The target is a MliC family protein from Sphingomonas daechungensis.

Target sequence: MKSTGCILLSVVCIASVGCETAPPPPPAARTVHFTCENGPPLTVVFEGDTATVTPDGGQAIVLPQAPSGSGFSYMTPQNSLRGKGNDVTWTVGRMVPIQCTVAG

Starting minibinder sequence: SEEEEREELLYILEELSKHFGESYEEIKGVLKKLRGRDLREALRILKRAYRYKKNGDMASFYETAQELFDFIERVAQ

Here is the predicted structure of the unmutated complex.
Amino acid sequence: MKSTGCILLSVVCIASVGCETAPPPPPAARTVHFTCENGPPLTVVFEGDTATVTPDGGQAIVLPQAPSGSGFSYMTPQNSLRGKGNDVTWTVGRMVPIQCTVAG
Amino acid sequence: SEEEEREELLYILEELSKHFGESYEEIKGVLKKLRGRDLREALRILKRAYRYKKNGDMASFYETAQELFDFIERVAQ
Repeated sequence: MKSTGCILLSVVCIASVGCETAPPPPPAARTVHFTCENGPPLTVVFEGDTATVTPDGGQAIVLPQAPSGSGFSYMTPQNSLRGKGNDVTWTVGRMVPIQCTVAG
Repeated sequence: SEEEEREELLYILEELSKHFGESYEEIKGVLKKLRGRDLREALRILKRAYRYKKNGDMASFYETAQELFDFIERVAQ
């Protein structure tokens, strides 16, 4: 009789829990607050391959990700946010770069 | 007059010079050659930036600085 029908494959049932009919949700945005030496505080939202920089009291600036050897870099021709760890440098046009660190 | 406007432009630019660092001389070279409508527009932008800086509104100051660089790019074309 069917003694080899020992159902030792109960582990396989776990794989069917995933719902593949809908695309996976996008990664959650991450919000980080920075204080700056000679500039306004910044609120930066990192989402996918963009960083949205909002200076306190100012308008949001969307920066696409750029290549970086170490840390991270987001830039347009007019603005950049480059950093590593808790430290970032925010640059507006050709002005002196603004040094910032994670608040708190 | 146009000369008075240029004098005021250059005065304000010098007052803000520490924010431009190494770029100051290049920016000055572009702006001092402006005439007519372009001179008046540059002066208008710099006056707003100067007012924001004096009032401590640094977010508006940097936003206005972006307007200045956009303007410089347009007049250089």

All structures and binding effects described here are inferred by computation, not observed in experiments.

What does p.Gln66Leu + p.Asp70Asn do to complex formation? Both sit in the binder's fourth helix, where Gln66 rests against target Val92 and Asp70 grazes target Gln78. Complex formation is predicted to be favoured, and this mutant becomes the parent, the design on which further substitutions are made. Leu66 keeps the Val92 contact and also reaches Gln78, to which Asn70 now hydrogen bonds, while binder Tyr62 leaves target Trp90. A closer hold on Gln78 may explain the gain, though neither substitution can be credited alone.

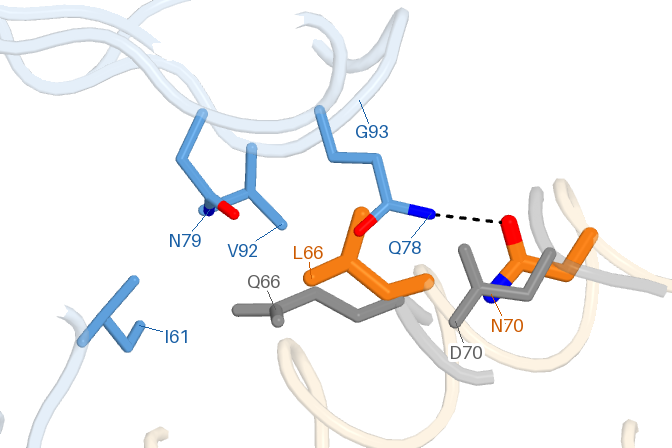
The p.Gln66Leu + p.Asp70Asn sites, with old side chains in gray, new ones in orange, and target residues including Gln78 and Val92 in blue. The close-ups each come from a single predicted structure, whose polar contacts are dashed; the description keeps to bonds found in a majority of the models.

Is p.Phe20Tyr + p.Leu66Phe a stronger binder, a weaker one, or no different? The parent's Phe20, in the first helix, lies against target Met95, and its Leu66 meets target Gln78 and Val92. The prediction is a far weaker binder, so the parent stays. The mutant cannot be placed reliably on the target. Both side chains grow, which makes crowding conceivable, but there are no contacts to confirm it.

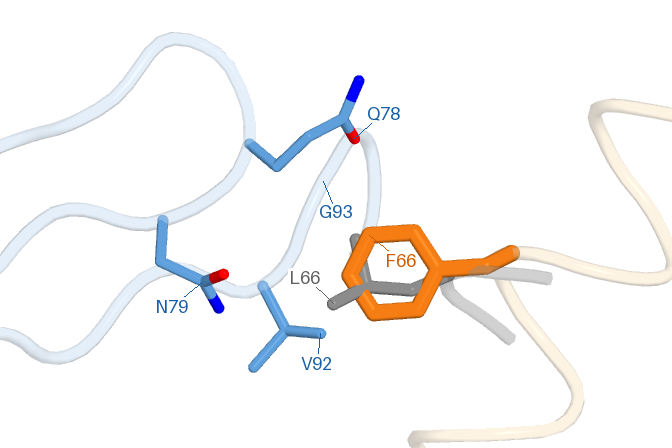
The p.Leu66Phe site with target Gln78, Asn79, Val92 and Gly93.

Does p.Lys18Pro + p.Phe20Met bind less well than the parent? In the binder's first helix, Lys18 only brushes target Val96, while Phe20 leans on target Met95. Yes, it is predicted to bind less well, and it is dropped. Pro18 still brushes Val96, and Met20 makes only glancing contact with target Arg94, Met95 and Val96. Losing the ring probably loosens the packing, and proline, which lacks a backbone amide hydrogen, may disturb the helix.

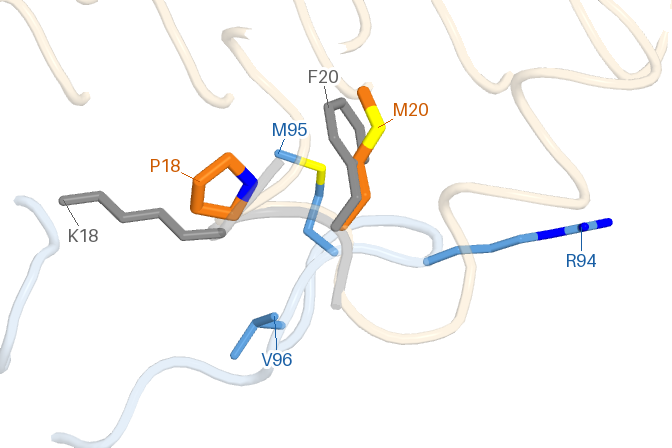
The p.Lys18Pro + p.Phe20Met sites with target Arg94, Met95 and Val96.

How does p.His19Tyr alter recognition of the target? Binder His19, in the first helix, touches target Met95 and forms a backbone-to-backbone hydrogen bond with target Val96. Predicted recognition improves greatly, and Tyr19 is carried forward. The backbone bond persists, while the Met95 packing is lost. The gain belongs to this substitution alone, yet the contacts do not explain it.

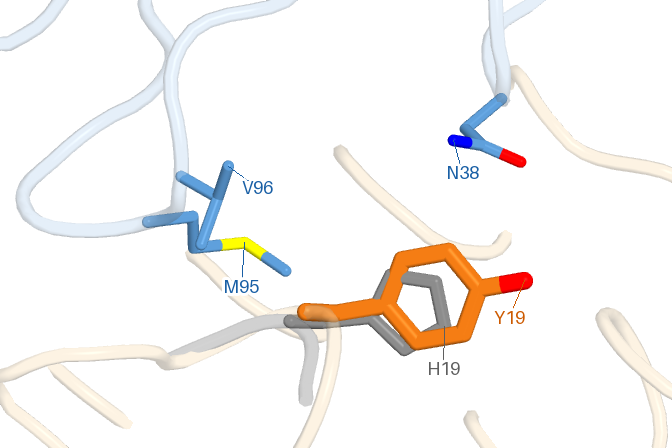
The p.His19Tyr site with target Asn38, Met95 and Val96.

What would you expect p.Glu41Lys to do to complex formation? Glu41 lies in the binder's third helix and has no lasting contact with the target. Complex formation is predicted to be essentially unaffected, and the parent is kept. Lys41 finds no steady partner either, so the charge reversal is probably too remote from the interface to matter.

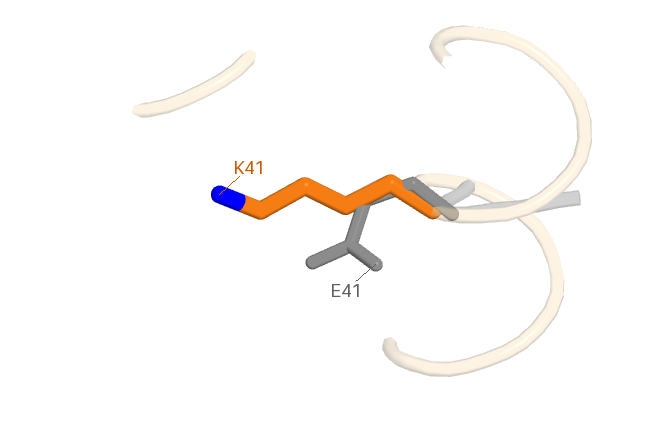
The p.Glu41Lys site, with no target residue near enough to draw.

Where does p.Phe20Leu + p.Glu63Asn belong: stronger, weaker or unchanged? Binder Phe20 sits against target Met95, and Glu63, in the binder's fourth helix, skims target Gln59. Binding is computed to be much weaker, and neither substitution is kept. Asn63 still skims Gln59, but Leu20 scarcely reaches target Arg94, Met95 and Val96. Binder Tyr19 gains contact with Met95, and binder Asn70 loses its hydrogen bond to target Gln78. Leucine, like methionine, may be a poor stand-in for the broad ring at position 20, though each comes with a second substitution.

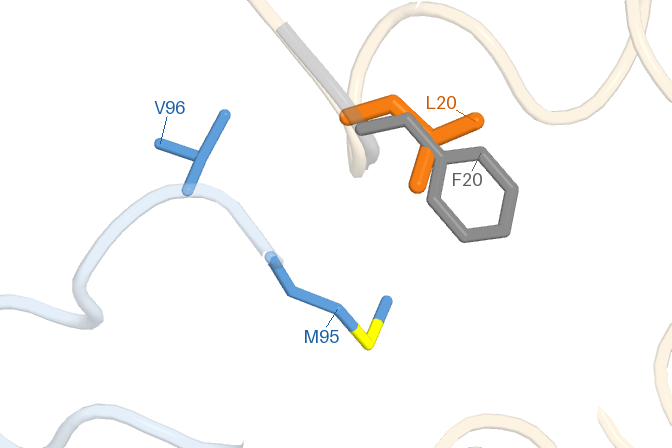
The p.Phe20Leu site with target Met95 and Val96.

Does p.Glu26His + p.Ala65Pro hold the target less well than the parent does? Glu26, in the binder's second helix, forms a salt bridge with target Arg94, and Ala65, in its fourth, touches target Met95. Yes, it is expected to bind far less well, so the parent stands. No dependable bound arrangement emerges. Histidine gives up the negative charge facing Arg94, and proline tends to kink a helix; either could be responsible.

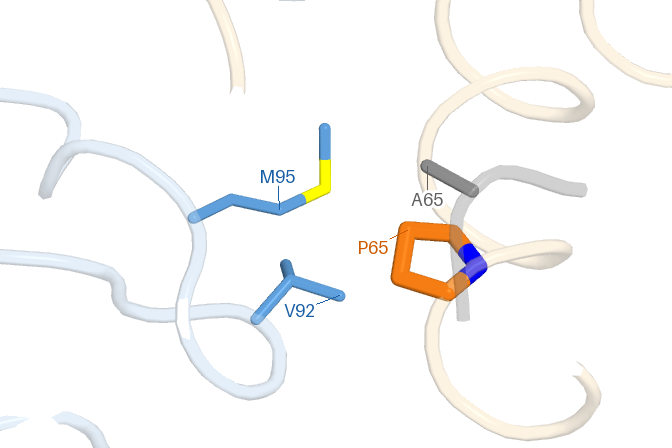
The p.Ala65Pro site with target Val92 and Met95.

What happens to recognition with p.Ala59Tyr + p.Phe69Ile? In the binder's fourth helix, Ala59 meets target Pro40, and Phe69 lies along target Arg94 and Met95. Modelled recognition worsens, and the mutant is set aside. Tyr59 spreads over target Pro40, Pro55, Gly57 and Gly58, whereas Ile69 hardly reaches Arg94 and Met95. Binder Met58 picks up target Gly39 and binder Glu73 forms a salt bridge with Arg94, but the hydrogen bonds from binder Ser23 to the Arg94 backbone and binder Asn70 to target Gln78 disappear. The added contacts apparently fail to offset these losses.

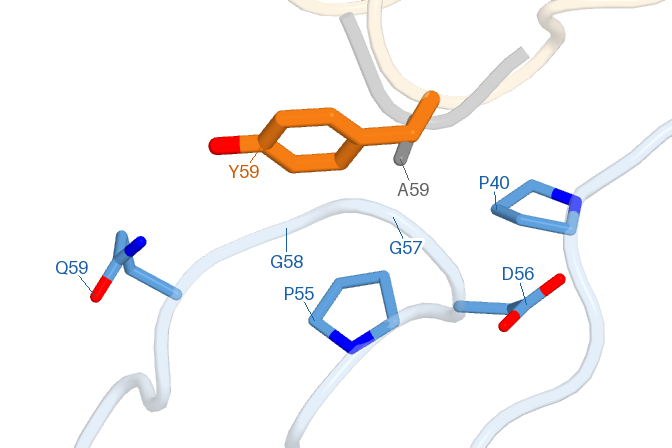
The p.Ala59Tyr site with target residues including Pro40, Pro55, Gly57 and Gly58.

How should complex formation respond to p.Tyr19Phe + p.Tyr62Val? Binder Tyr19 pairs its backbone with target Val96. Tyr62, in the binder's fourth helix, hydrogen bonds to the backbone of target Asn38 and nestles among target Pro40, Val92, Met95 and Ile98. Complex formation is predicted to be strongly disfavoured, and the parent remains. Phe19 keeps the backbone bond and touches Met95. Val62 contacts target Trp90, Val92 and Met95 but misses Asn38, Pro40 and Ile98. Binder Phe20 also leaves Met95, and binder Ser23 loses its bond to target Arg94. Valine is probably too short to span this site.

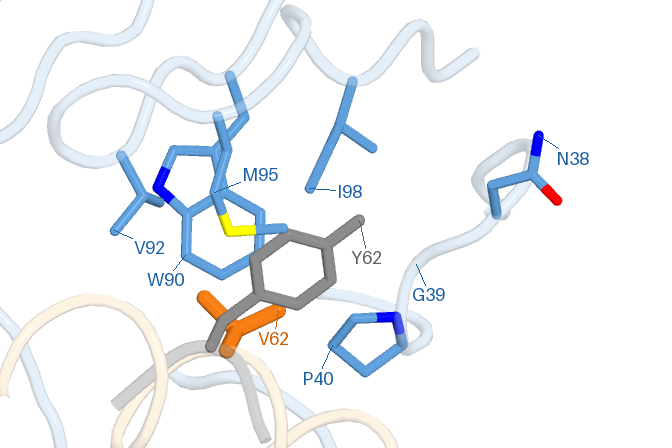
The p.Tyr62Val site with target residues including Asn38, Pro40, Trp90 and Met95.

Would you class p.Tyr19Val + p.Tyr62Leu as stronger, weaker or the same? It replaces the same binder tyrosines, one bonded to target Val96, the other linking target Asn38 with the nonpolar patch around target Met95. It is a much weaker binder in the prediction and is not kept. Val19 retains the backbone bond and touches Met95, while Leu62 contacts target Pro40, Trp90, Val92, Met95 and Ile98. Binder Glu63 gains target Gln59, and binder Leu66 shifts from target Gln78 to Asn79. With the nonpolar contacts preserved, the missing ring or Asn38 hydrogen bond may be the cost, although losing Tyr19 could also account for it.

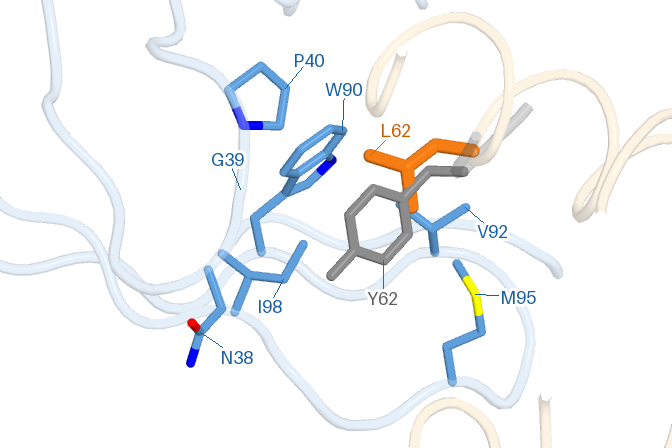
The p.Tyr62Leu site with target residues including Asn38, Pro40, Val92 and Ile98.

Is p.Tyr62Met + p.Leu66His a poorer binder than the parent? Binder Tyr62 bonds to target Asn38 and covers the nonpolar patch, while Leu66, a helical turn along, touches target Gln78 and Val92. Yes, predicted binding is far poorer, and the parent is retained. The mutant's position on the target is too uncertain to read contacts from. Methionine cannot replace the tyrosine's hydroxyl group, which may matter, but the effect of His66 cannot be separated out.

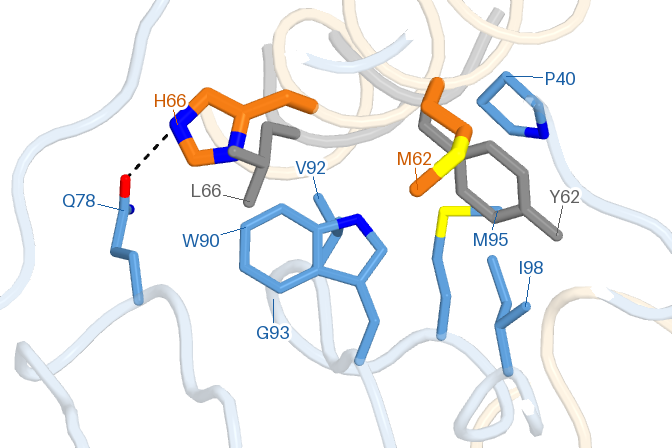
The p.Tyr62Met + p.Leu66His sites with target residues including Pro40, Gln78, Val92 and Met95.

How does p.Tyr19Glu + p.Glu26Asn change the way the binder recognises the target? The parent's Tyr19 makes the backbone bond to target Val96, and its Glu26 pairs with the charge of target Arg94. Recognition is predicted to worsen sharply, so both substitutions are discarded. Glu19 preserves the backbone bond, Asn26 hydrogen bonds to Arg94, and binder Ser23 settles against that arginine. A neutral hydrogen bond may be a poor exchange for a salt bridge, and removing Tyr19 may add to the loss.

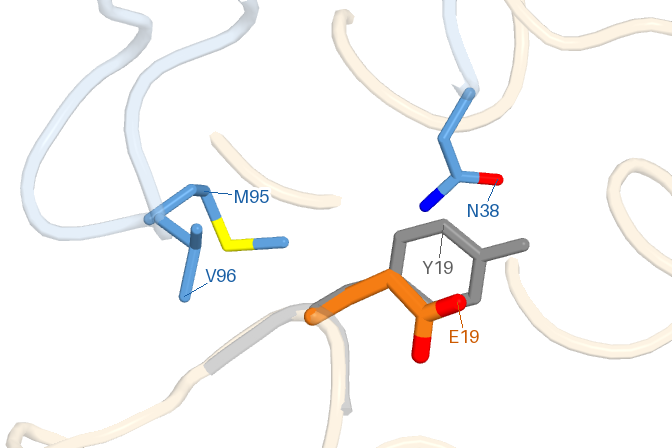
The p.Tyr19Glu site with target Asn38, Met95 and Val96.

What is the effect of p.Gly21Phe + p.Tyr62Lys on complex formation? Gly21, in a binder loop, lightly touches target Val96, and binder Tyr62 spans target Asn38, Pro40, Val92, Met95 and Ile98. Complex formation is computed to be heavily disfavoured, leaving the parent in place. There is no trustworthy model of the bound mutant. Lysine would bring a charge into a largely nonpolar site, and phenylalanine may strain a turn that glycine makes easily.

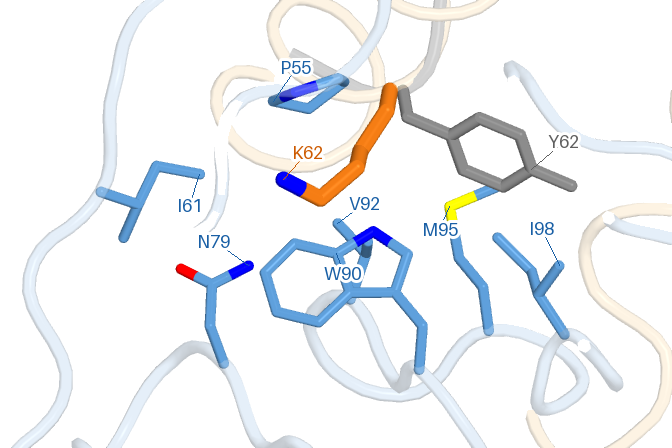
The p.Tyr62Lys site, with the mutant overlaid on the parent's pose, near target residues including Trp90, Val92, Met95 and Ile98.

Does p.Leu9Ala + p.Ala65Gly count as stronger, weaker or unchanged? Leu9, in the binder's first helix, has no persistent target contact, while binder Ala65 rests on target Met95. It is predicted to be a stronger binder and becomes the parent. Ala9 likewise lacks a steady partner, and Gly65 only grazes Met95. Binder Glu73 gains a salt bridge with target Arg94, while binder Ser23 and Asn70 lose their hydrogen bonds to target Arg94 and Gln78, respectively. Smaller side chains might let the helices settle differently, but the contacts give no clear explanation.

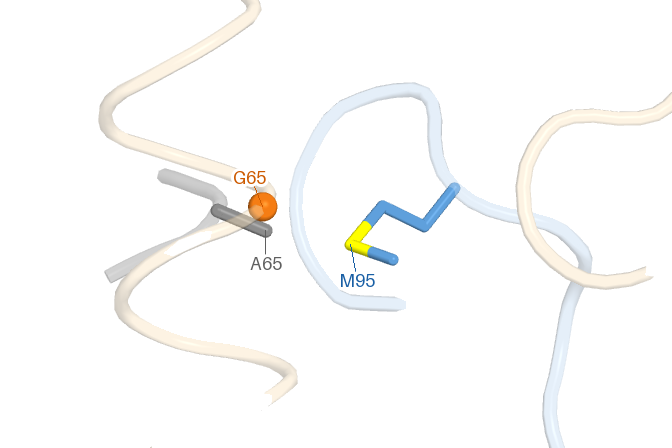
The p.Ala65Gly site with target Met95.

Does p.Phe69Leu bind less well than this new parent, whose Phe69 lies against target Arg94 and Met95? No, it is expected to bind about as well, and Phe69 stays. Leu69 holds on to Arg94 but not Met95. Binder Ser23 regains its hydrogen bond to the Arg94 backbone as binder Glu73 loses its salt bridge. These changes may roughly cancel, suggesting that an aromatic ring is dispensable here.

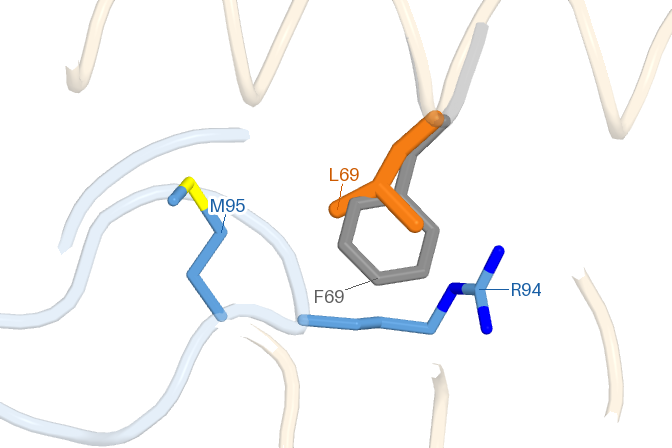
The p.Phe69Leu site with target Arg94 and Met95.

How does recognition fare with p.Tyr62Arg + p.Leu66Gln? Binder Tyr62 still joins target Asn38 to the nonpolar patch, and binder Leu66 now rests only on target Gln78. Modelled recognition becomes much worse, and the parent is unchanged. The mutant takes up no reliable position on the target. Since the starting design engages the target with Gln66, suspicion falls more on the charged arginine at a nonpolar site, though this mutant does not isolate it.

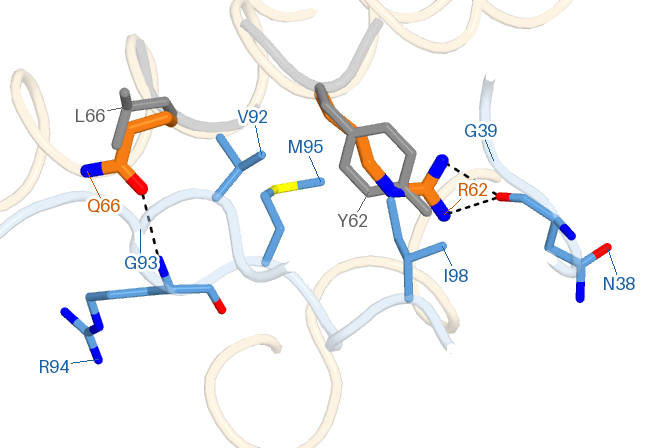
The p.Tyr62Arg + p.Leu66Gln sites with target residues including Asn38, Val92, Met95 and Ile98.

What outcome would you predict for complex formation with p.Tyr24Lys + p.Leu66Asp? Tyr24, in the binder's second helix, has no stable target contact, and binder Leu66 touches target Gln78. Complex formation is predicted to be favoured, and both substitutions are kept. Lys24 makes no steady contact either. Asp66 lies against target Val92 and Gly93 and hydrogen bonds to the backbone of target Arg94, while binder Tyr19 gains contact with target Asn38. A short carboxylate is well suited to accept a backbone hydrogen bond, which plausibly explains the gain, although Lys24 may contribute indirectly.

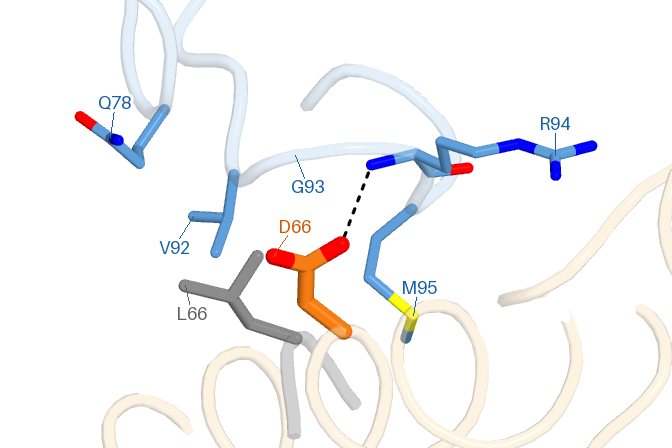
The p.Leu66Asp site with target residues including Gln78, Val92, Gly93 and Arg94.

This last mutant is the best design overall and is predicted to bind far better than the starting one. It carries p.Leu9Ala + p.His19Tyr + p.Tyr24Lys + p.Ala65Gly + p.Gln66Asp + p.Asp70Asn, and its interface is modelled with confidence.

Final sequence: SEEEEREEALYILEELSKYFGESKEEIKGVLKKLRGRDLREALRILKRAYRYKKNGDMASFYETGDELFNFIERVAQ

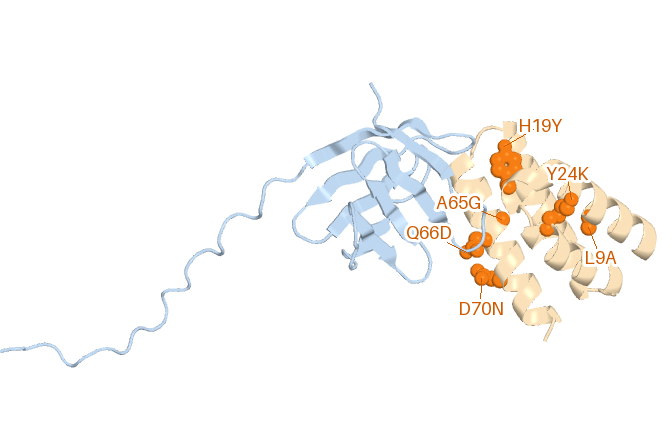
The whole final complex, with the target in pale blue, the binder in pale orange, and side chains that differ from the start as orange spheres.

The predictions favour a binder that surrounds the target stretch from Val92 to Val96. Binder Phe20, Phe61, Tyr62 and Phe69 gather around target Met95, while acidic residues engage target Arg94: binder Glu26 and Glu73 through salt bridges, and binder Asp66 through the arginine's backbone. Alongside, binder Lys18 hydrogen bonds to target Asn38, and binder Met58 and Ala59 cover target Pro40.

On the binder, tyrosine is favoured at position 19, where it gives a large predicted gain on its own, and at 62, where it combines nonpolar packing with a hydrogen bond to target Asn38. Position 20 appears to prefer phenylalanine and 26 a negative charge. Position 65 accommodates alanine or glycine, 66 fares best in the design with aspartate, and 69 accepts phenylalanine or leucine. The predictions argue against prolines in the contacting helices, against giving up the Glu26 salt bridge, and against replacing Phe20 or, most consistently, Tyr62, although each of these cautions rests on mutants with paired substitutions.